# Mutating an antibody Fv against a HicB antitoxin

The target is a HicB family antitoxin from a type II toxin-antitoxin system of Bacteroidales, possibly just one domain of the protein.

Target sequence: MDRASKNVHFEGKWEGANKQVEVKLSLIIFEDSGSQVVYCPALDVYGYGVTEKEALDSFKVCLGEFLKYTLNKGTLHSEMAKMGWTIRKKKFTPPLFSKLLKINEDFSDIFNNHNFKKIDQNINIPILA

The binder is an antibody Fv with a heavy chain (HC) and a light chain (LC), each numbered sequentially.

Starting binder: VH: EVQLQQSGAELVKPGASVKLSCTASGFITQLYYIHWVKQRPEQGLEWIGRILMGLKLARYDPKFQGKATITADTSSNSAYLQVSSLTSEDTAVYYCARSFSSGSPFDYWGQGTSVTVSS VL: DIQMTQTTSSLSASLGDRVTISCRASQDISSSDNWYQQKPDGTVKLLIYYTSHLESGVPSRFSGSGSGTDYSLTISNLEQEDVATYFCQQSDYRPATFGGGTKLEIK

Modelled complex:
Amino acid sequence: MDRASKNVHFEGKWEGANKQVEVKLSLIIFEDSGSQVVYCPALDVYGYGVTEKEALDSFKVCLGEFLKYTLNKGTLHSEMAKMGWTIRKKKFTPPLFSKLLKINEDFSDIFNNHNFKKIDQNINIPILA
Amino acid sequence: EVQLQQSGAELVKPGASVKLSCTASGFITQLYYIHWVKQRPEQGLEWIGRILMGLKLARYDPKFQGKATITADTSSNSAYLQVSSLTSEDTAVYYCARSFSSGSPFDYWGQGTSVTVSS
Amino acid sequence: DIQMTQTTSSLSASLGDRVTISCRASQDISSSDNWYQQKPDGTVKLLIYYTSHLESGVPSRFSGSGSGTDYSLTISNLEQEDVATYFCQQSDYRPATFGGGTKLEIK
């Protein structure tokens, strides 16, 4: 039984953004070809490593790069909308798992072909343009 | 600096296979998709498929299913395209390109690899 | 598959001209139109993404517009370096599909 109540705490300060919204997102953790993988299907961000801790550390780096890339391109909100988010003013509504299974092929493959555990994690999303 | 460096030109016989490489530098490759695009002489661009580098999840245009195989090696930051059972129809320039998500634009392209299938 | 159609396959214009290249999608692509430039040496680069966003490093004389099924790339004040083939692409629906290309030449 997965008791995924532990928060994955992201410690980096996001530069260039003074305001943010905290959103609870599901992370899935699974083994693939001898590696541990941490995946956030709502943002299409993942990390991997030999251990779960290494995979989580890798995920934190990739999440930072996702935010940096999309903010620099001015596309954070449009990329999130393509991933199934609803964004209204300063309210960010992540996609449900059922929606993700329909629109995200990579998540659908993982969901159907791997044993995984799920944890929920608070993630801060910048709201500056 | 973002770069996609592709392997050199290939001259191959019909019926053989060829494996092309695309090596990424200057970005965190596991966050990105690498796409493969075919361009036959004096023709347009044709999407073959893509792979999500860290998860090694490949998707293909149905026309290339069974003909093309896309793989990745995260330790070398490289993606590969194998084209099997080569015919004259496979003579083309093959590009790799990256995208941030499966539905986003291809913001950086490799220089292309020329494959010539001679009889 | 979503078909992207560029009805003009080749176009000849003079330096300083303003040219517009059209692209039509077989269905609504929700402004996911992208434009690429392929130079004669084969080099390909992104010019415009999501209809109207200019990629970093691309001259401001390039612009894009459109919605629904109809999209266009405009090059103002045409320069010699703009000799290239221009491809539209939709990237939101799988498989990603390209227009047939419009080859631009300078008179």
């Amino acid at each position: 039984m997965d008791r995924a109540s532990k928060n994955v705490h992201f410690e980096g300060k996001w530069e260039g953004a003074n305001k943010q919204v905290e959103v609870k997102l599901s992370l899935i953790i699974f083994e693939d070809s001898g590696s541990q993988v941490v995946y956030c299907p709502a943002l299409d961000v993942y990390g991997y490593g030999v251990t779960e801790k290494e995979a989580l550390d890798s995920f934190k780096v990739c999440l930072g790069e996702f935010l940096k890339y999309t903010l620099n391109k001015g596309t954070l909100h449009s990329e999130m909308a393509k991933m199934g988010w609803t964004i209204r003013k300063k309210k960010f509504t992540p996609p449900l798992f059922s929606k993700l299974l329909k629109i995200n092929e990579d998540f659908s493959d993982i969901f159907n072909n791997h044993n995984f555990k799920k944890i929920d994690q608070n993630i801060n999303i910048p709201i500056l343009a | 600096e973002v770069q996609l460096q592709q392997s050199g030109a290939e001259l191959v016989k019909p019926g053989a296979s060829v494996k092309l490489s695309c090596t990424a530098s200057g970005f965190i490759t596991q966050l990105y998709y690498i796409h493969w695009v075919k361009q036959r002489p004096e023709q347009g661009l044709e999407w073959i498929g893509r792979i999500l580098m860290g998860l090694k999840l490949a998707r293909y245009d149905p026309k290339f299913q069974g003909k093309a195989t896309i793989t990745a090696d995260t330790s070398s930051n490289s993606a590969y395209l194998q084209v099997s059972s080569l015919t004259s129809e496979d003579t083309a320039v093959y590009y790799c390109a990256r995208s941030f998500s499966s539905g986003s634009p291809f913001d950086y392209w490799g220089q292309g690899t020329s494959v010539t299938v001679s009889s | 598959d979503i078909q992207m159609t560029q009805t003009t396959s080749s176009l000849s214009a003079s330096l300083g001209d303003r040219v517009t290249i059209s692209c039509r999608a077989s269905q609504d692509i929700s402004s996911s139109d992208n434009w690429y430039q392929q130079k004669p040496d084969g080099t390909v680069k992104l010019l415009i993404y999501y209809t109207s966003h200019l990629e970093s490093g691309v001259p401001s004389r390039f612009s894009g517009s459109g919605s629904g099924t109809d999209y266009s790339l405009t090059i103002s004040n045409l320069e010699q370096e703009d000799v290239a083939t221009y491809f539209c692409q939709q990237s939101d629906y799988r498989p990603a599909t390209f227009g047939g290309g419009t080859k631009l030449e300078i008179k």

The site on the target spans strand residues such as Asp44, Tyr46 and Tyr48, a helical surface running from Ser58 to Met83, and an acidic patch of Glu105, Asp106 and Asp109.

All structures and outcomes here come from computation, not from experiment. Each design is made from, and compared with, the reference: the best design so far, initially the starting binder.

## 1. HC Arg59 and LC Tyr50

The mutations are HC arginine 59 to tyrosine and LC tyrosine 50 to histidine. The arginine forms salt bridges with target Glu105 and Asp109, while the tyrosine lies against target Thr75 and hydrogen-bonds to Glu79 and Lys82. Does this design retain less predicted affinity than the reference?

Yes, it retains less. The complex cannot be modelled reliably, so the new contacts are unknown. Losing a positive charge beside the acidic patch may contribute.

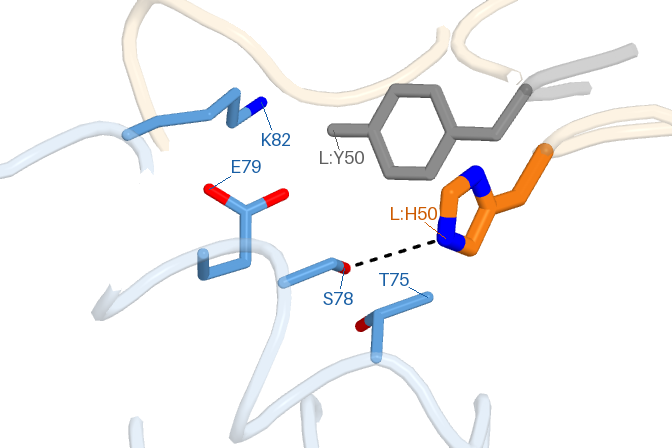
LC tyrosine 50 to histidine near target Thr75, Glu79 and Lys82, with the old side chain gray, the new one orange and target residues blue. The close-ups each come from a single predicted structure, whose polar contacts are dashed; only those that persist from model to model count as bonds in the text.

## 2. LC Tyr49

This framework residue rests on target Lys73 and Thr75 and hydrogen-bonds to the Lys73 backbone. Does changing LC tyrosine 49 to methionine weaken the modelled interaction?

No, it is essentially unaffected, and the reference stays. Methionine loses the hydrogen bond but covers the same residues, suggesting that packing matters more here than the hydroxyl.

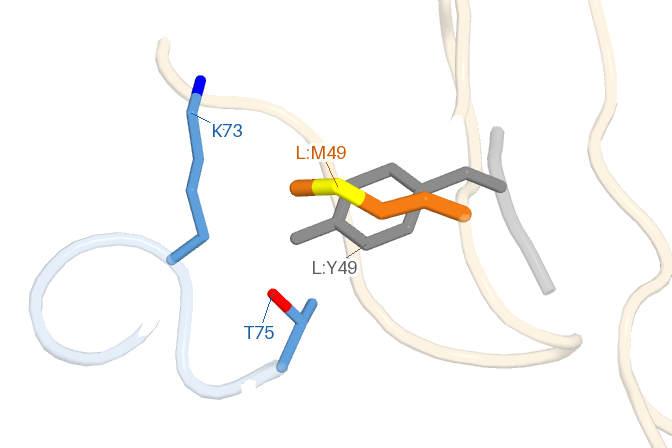
LC tyrosine 49 to methionine, with target Lys73 and Thr75.

## 3. HC Gln30 and Leu55

In CDR-H1, Gln30 touches target Tyr48 and Cys62 and hydrogen-bonds to Ser58 and, through its backbone, Tyr46. In CDR-H2, Leu55 sits against target Val37 and Tyr46. Is changing HC glutamine 30 to valine and HC leucine 55 to isoleucine predicted to harm or help?

Neither, apparently, and both are dropped. Isoleucine keeps leucine's hydrophobic contacts. Valine retains only Tyr48, so the glutamine's hydrogen bonds seem dispensable.

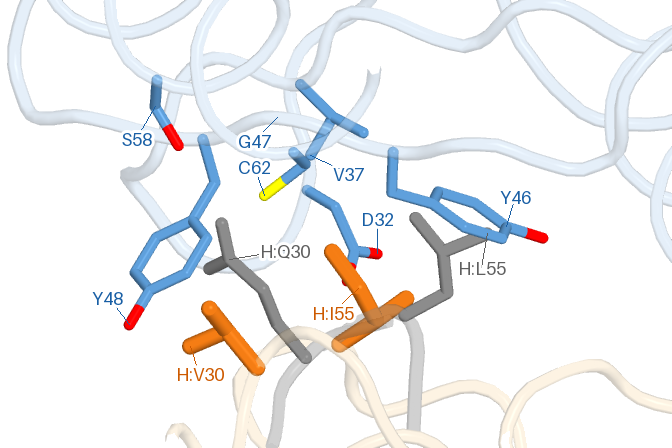
HC leucine 55 to isoleucine and glutamine 30 to valine, with target Val37, Tyr46, Tyr48 and Ser58.

## 4. HC Gln30 and Leu31

Next to Gln30, with its Ser58 hydrogen bond, HC Leu31 leans on target Cys62 and Glu65. Does changing HC glutamine 30 to threonine and HC leucine 31 to asparagine make a better or worse predicted binder?

Neither; it stays comparable, and the reference stands. Threonine keeps target Tyr46 and Tyr48 but loses Ser58. Asparagine gives up Glu65 and hydrogen-bonds to the Tyr46 backbone, perhaps an even trade.

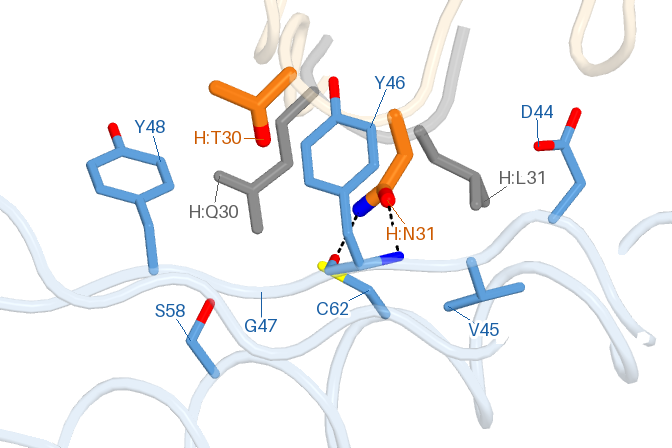
HC leucine 31 to asparagine and glutamine 30 to threonine, with target Tyr46, Tyr48, Ser58 and Cys62.

## 5. HC Arg50 and Phe100

Arg50 pairs with target Asp106, and Phe100 in CDR-H3 nestles against target Phe66, Tyr69 and Thr70. Are HC arginine 50 to phenylalanine and HC phenylalanine 100 to tryptophan tolerated together without loss of predicted affinity?

No, much of it is lost, and both are discarded. No dependable binding arrangement emerges. The larger indole may crowd the helix, or the missing charge may matter; the two cannot be separated.

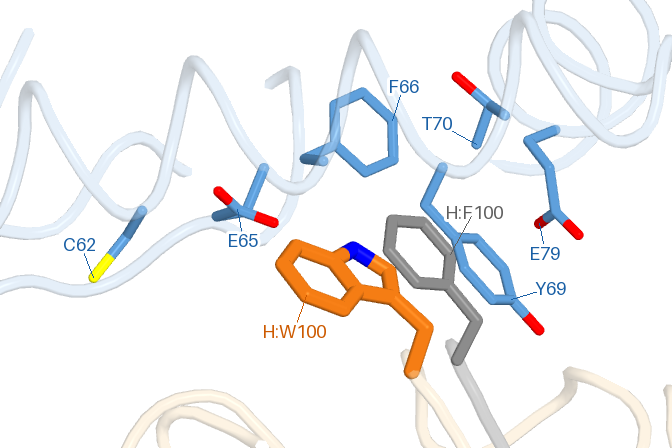
HC phenylalanine 100 to tryptophan, with target Phe66, Tyr69 and Thr70.

## 6. HC Arg59 and LC Tyr50

Suppose you could order a design with HC arginine 59 to alanine and LC tyrosine 50 to valine. The old residues engage target Glu105 and Asp109, and Thr75, Glu79 and Lys82, respectively. Should you expect better or worse binding than the reference?

Worse; predicted binding drops. Neither small side chain holds a contact, and HC hydrogen bonds to target Asp44 and Glu79 also disappear. Together with design 1, this suggests that at least one of the original residues is important.

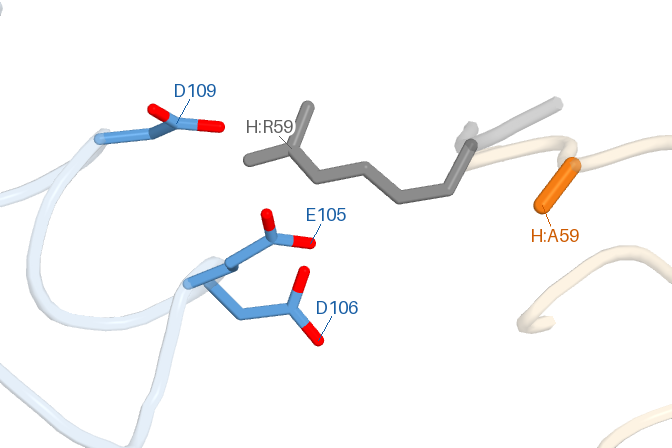
HC arginine 59 to alanine, with target Glu105, Asp106 and Asp109.

## 7. HC Ser102 and Pro105

Neither of these CDR-H3 residues touches the target consistently. With HC serine 102 to lysine and HC proline 105 to glutamate, is less affinity predicted than for the reference?

No, more is predicted, and this design becomes the reference. The lysine forms salt bridges with target Asp44 and Asp106 and hydrogen-bonds to Asn104, while HC Arg50 loses its Asp106 bridge. The glutamate pairs with target Lys73 and hydrogen-bonds to Tyr69. Both previously idle positions now complement the charge opposite them, which probably explains the gain.

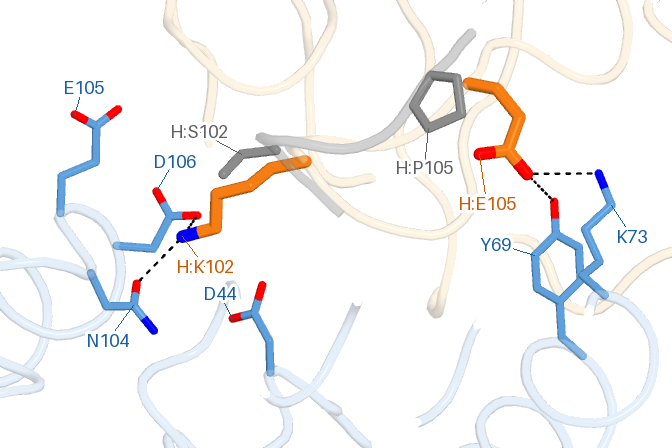
HC serine 102 to lysine and proline 105 to glutamate, with target Asp44, Tyr69, Lys73 and Asp106.

## 8. HC Arg50, HC Glu105 and LC Tyr50

HC Arg50 now only grazes the acidic patch, HC Glu105 engages target Tyr69 and Lys73, and LC Tyr50 rests on target Ser78. Do HC arginine 50 to valine, HC glutamate 105 to lysine and LC tyrosine 50 to asparagine weaken the modelled interaction?

Yes, severely, so none is kept. Valine and asparagine make no lasting contact, and the lysine sits close to target Lys73. Repulsion replacing a salt bridge is a plausible cause, though the other mutations may share the blame.

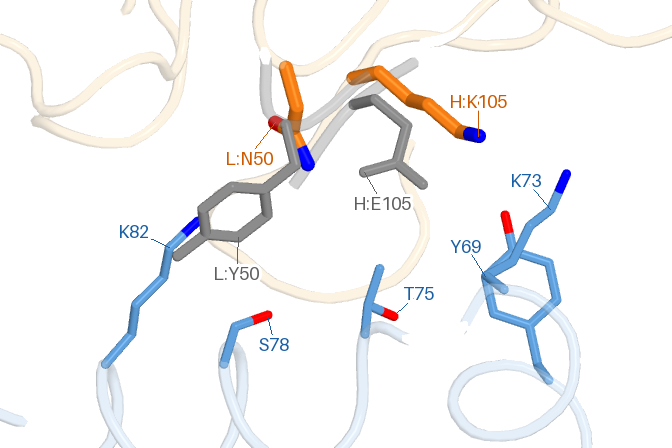
HC glutamate 105 to lysine and LC tyrosine 50 to asparagine, with target Tyr69, Lys73 and Ser78.

## 9. HC Tyr32 and Leu57

Tyr32 brushes target Tyr69, and Leu57 in CDR-H2 lies against target Asp106. Is changing HC tyrosine 32 to phenylalanine and HC leucine 57 to phenylalanine harmful or helpful in the model?

Apparently neither, so the reference is unchanged. Phe32 settles against target Tyr69 and Phe57 extends to Ile110. HC Glu105 loses its hydrogen bond to Tyr69, however, which may offset the extra packing.

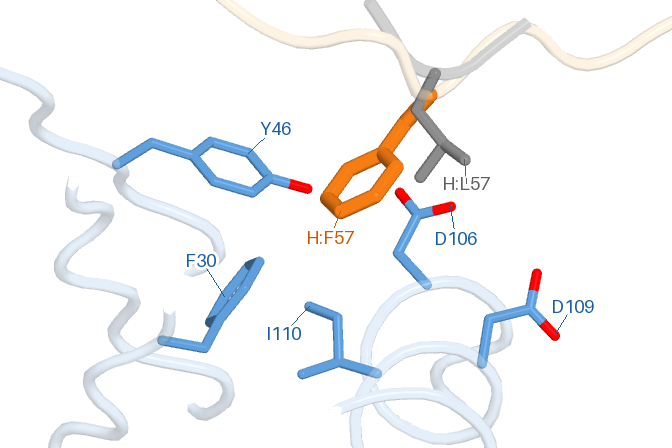
HC leucine 57 to phenylalanine, with target Asp106 and Ile110.

## 10. HC Gln30 and LC Asp92

Gln30 contacts target Tyr48, Ser58 and Cys62, and Asp92 in CDR-L3 now pairs with target Lys82. Would you expect HC glutamine 30 to glycine and LC aspartate 92 to glycine to make a better or worse binder?

Neither; the prediction is comparable, and the glycines are not adopted. Gly30 scarcely reaches target Tyr48 and Gly92 makes no stable contact, so both original side chains seem to contribute little.

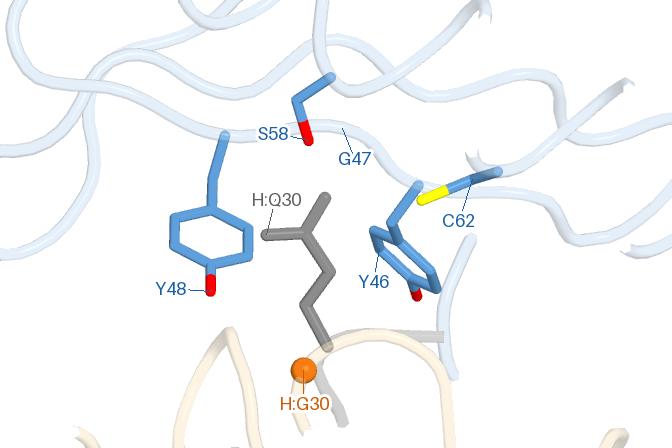
HC glutamine 30 to glycine, with target Tyr48, Ser58 and Cys62.

## 11. HC Leu57 and Gly103

Leu57 rests on target Asp106, and the backbone of Gly103 in CDR-H3 hydrogen-bonds to target Lys82. Are HC leucine 57 to arginine and HC glycine 103 to leucine tolerated without loss of computed affinity?

Yes, and it even improves, making this the reference. The arginine bridges target Asp32 and Asp109, and the leucine preserves the backbone hydrogen bond. Positive charge suits these aspartates, but neither mutation can be credited alone.

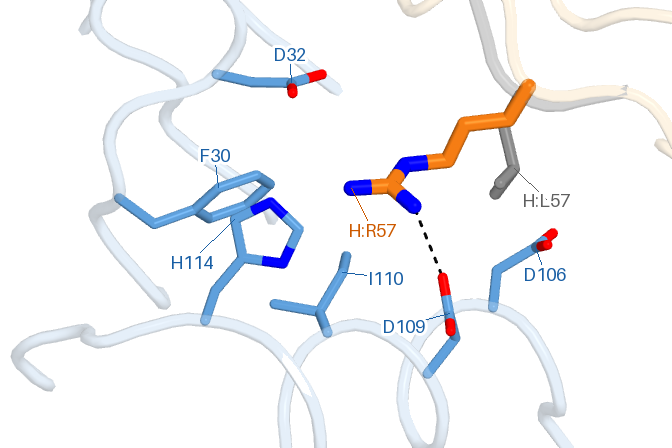
HC leucine 57 to arginine, with target Asp32, Asp106 and Asp109.

## 12. HC Leu31, Leu55 and Arg57

Another candidate for ordering has HC leucine 31 to tyrosine, HC leucine 55 to phenylalanine and HC arginine 57 to leucine. Leu31 touches target Cys62 and Glu65, Leu55 touches Val37, Tyr46 and Tyr48, and Arg57 bridges Asp32 and Asp109. Is it predicted to bind better or worse than the reference?

Better, and it takes over as the reference. Tyr31 lies across target Tyr48, Val61 and Cys62 and hydrogen-bonds to Ser58. Phe55 keeps leucine's contacts, adds target Phe30, Asp32 and Ile110, and makes a backbone hydrogen bond to Tyr48. Leu57 returns to Asp106. The broader aromatic packing probably outweighs the lost salt bridges.

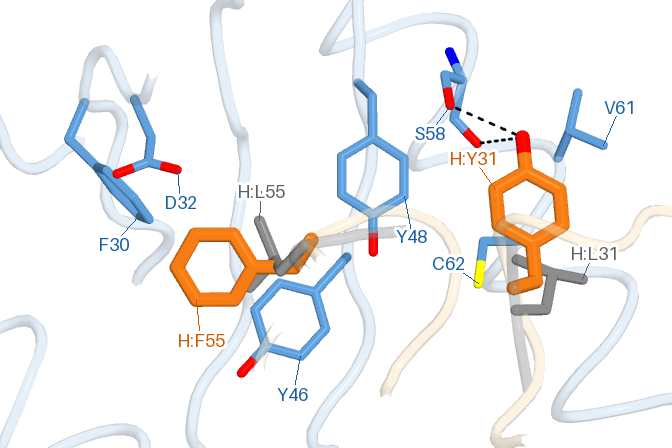
HC leucine 55 to phenylalanine and leucine 31 to tyrosine, with target Phe30, Tyr46, Tyr48, Ser58 and Val61.

## 13. HC Leu57 and LC Asp92

Leu57 sits on target Asp106, while Asp92 now hardly meets target Lys82. Do HC leucine 57 to arginine and LC aspartate 92 to leucine leave less predicted affinity than the reference has?

No, about the same, and neither is retained. The arginine pairs with target Asp109 but not Asp32, which HC Phe55 contacts in the reference. Leu92 leans on target Lys82, while LC Ser32 loses its hydrogen bond there. Arginine at HC 57 seems optional in this setting.

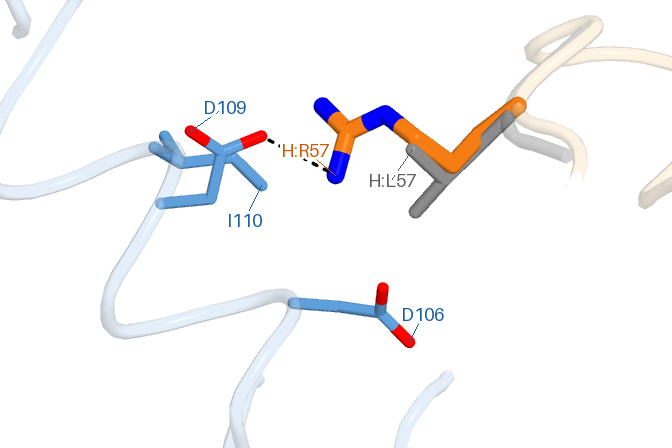
HC leucine 57 to arginine, with target Asp106, Asp109 and Ile110.

## 14. HC Phe55

This ring contacts target Phe30, Asp32, Val37, Tyr46, Tyr48 and Ile110. Does changing HC phenylalanine 55 to arginine weaken the modelled interaction?

No, it tightens, and the mutation is kept. Arginine gives up Val37 and the backbone hydrogen bond to Tyr48, but still lies against target Phe30, Tyr46, Tyr48 and Ile110 and adds a salt bridge to Asp32. A long cationic side chain likely suits an aromatic pocket with an acidic edge.

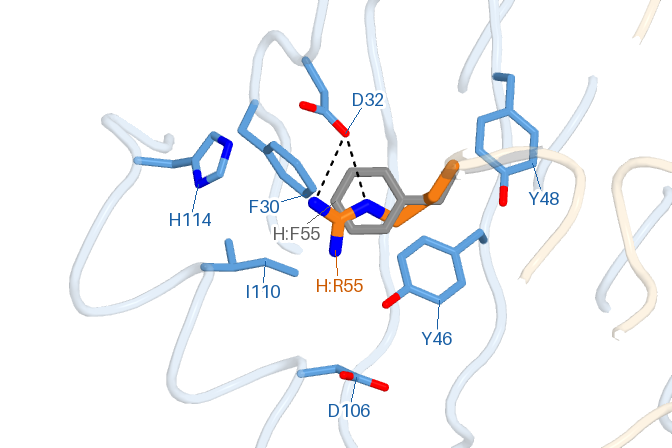
HC phenylalanine 55 to arginine, with target Phe30, Asp32, Tyr46, Tyr48 and Ile110.

## What the predictions favor

Design 14 is the best overall, with a confidently modelled interface and far better predicted binding than the start. It carries HC Tyr31, Arg55, Lys102, Leu103 and Glu105, with the LC unchanged.

Final binder: VH: EVQLQQSGAELVKPGASVKLSCTASGFITQYYYIHWVKQRPEQGLEWIGRILMGRKLARYDPKFQGKATITADTSSNSAYLQVSSLTSEDTAVYYCARSFSKLSEFDYWGQGTSVTVSS VL: DIQMTQTTSSLSASLGDRVTISCRASQDISSSDNWYQQKPDGTVKLLIYYTSHLESGVPSRFSGSGSGTDYSLTISNLEQEDVATYFCQQSDYRPATFGGGTKLEIK

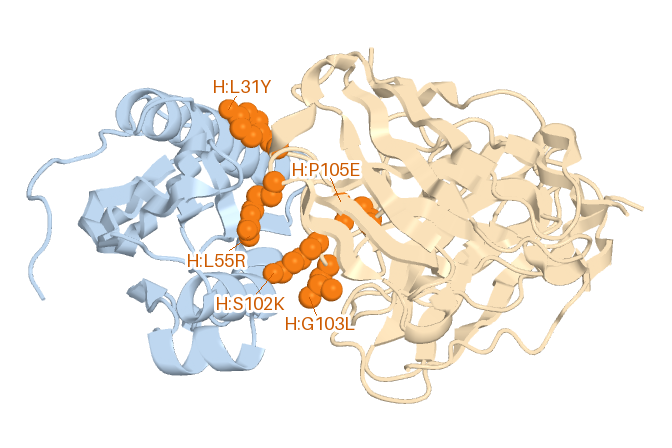
The final complex, with the target pale blue, the binder pale orange and side chains that differ from the start as orange spheres.

The predictions favor positive side chains facing the target's acidic residues: HC Arg55 at Asp32, HC Lys102 at Asp44 and Asp106, and HC Arg59 at Glu105 and Asp106. Near target Lys73 they favor a negative residue at HC 105, although its salt bridge is absent from the final model, where it hydrogen-bonds to Tyr69 and lies near the like-charged Glu79.

Large side chains supply the packing: HC Tyr31 by target Tyr48, Val61 and Cys62, HC Phe100 by Phe66 and Tyr69, and LC Tyr50 by Thr75 and Glu79. HC 30, HC 57, LC 49 and LC 92 appear permissive.

The changes to avoid, each seen only in combination, are lysine at HC 105, replacing HC Arg59 or LC Tyr50, and tryptophan at HC 100 or a hydrophobic residue at HC 50.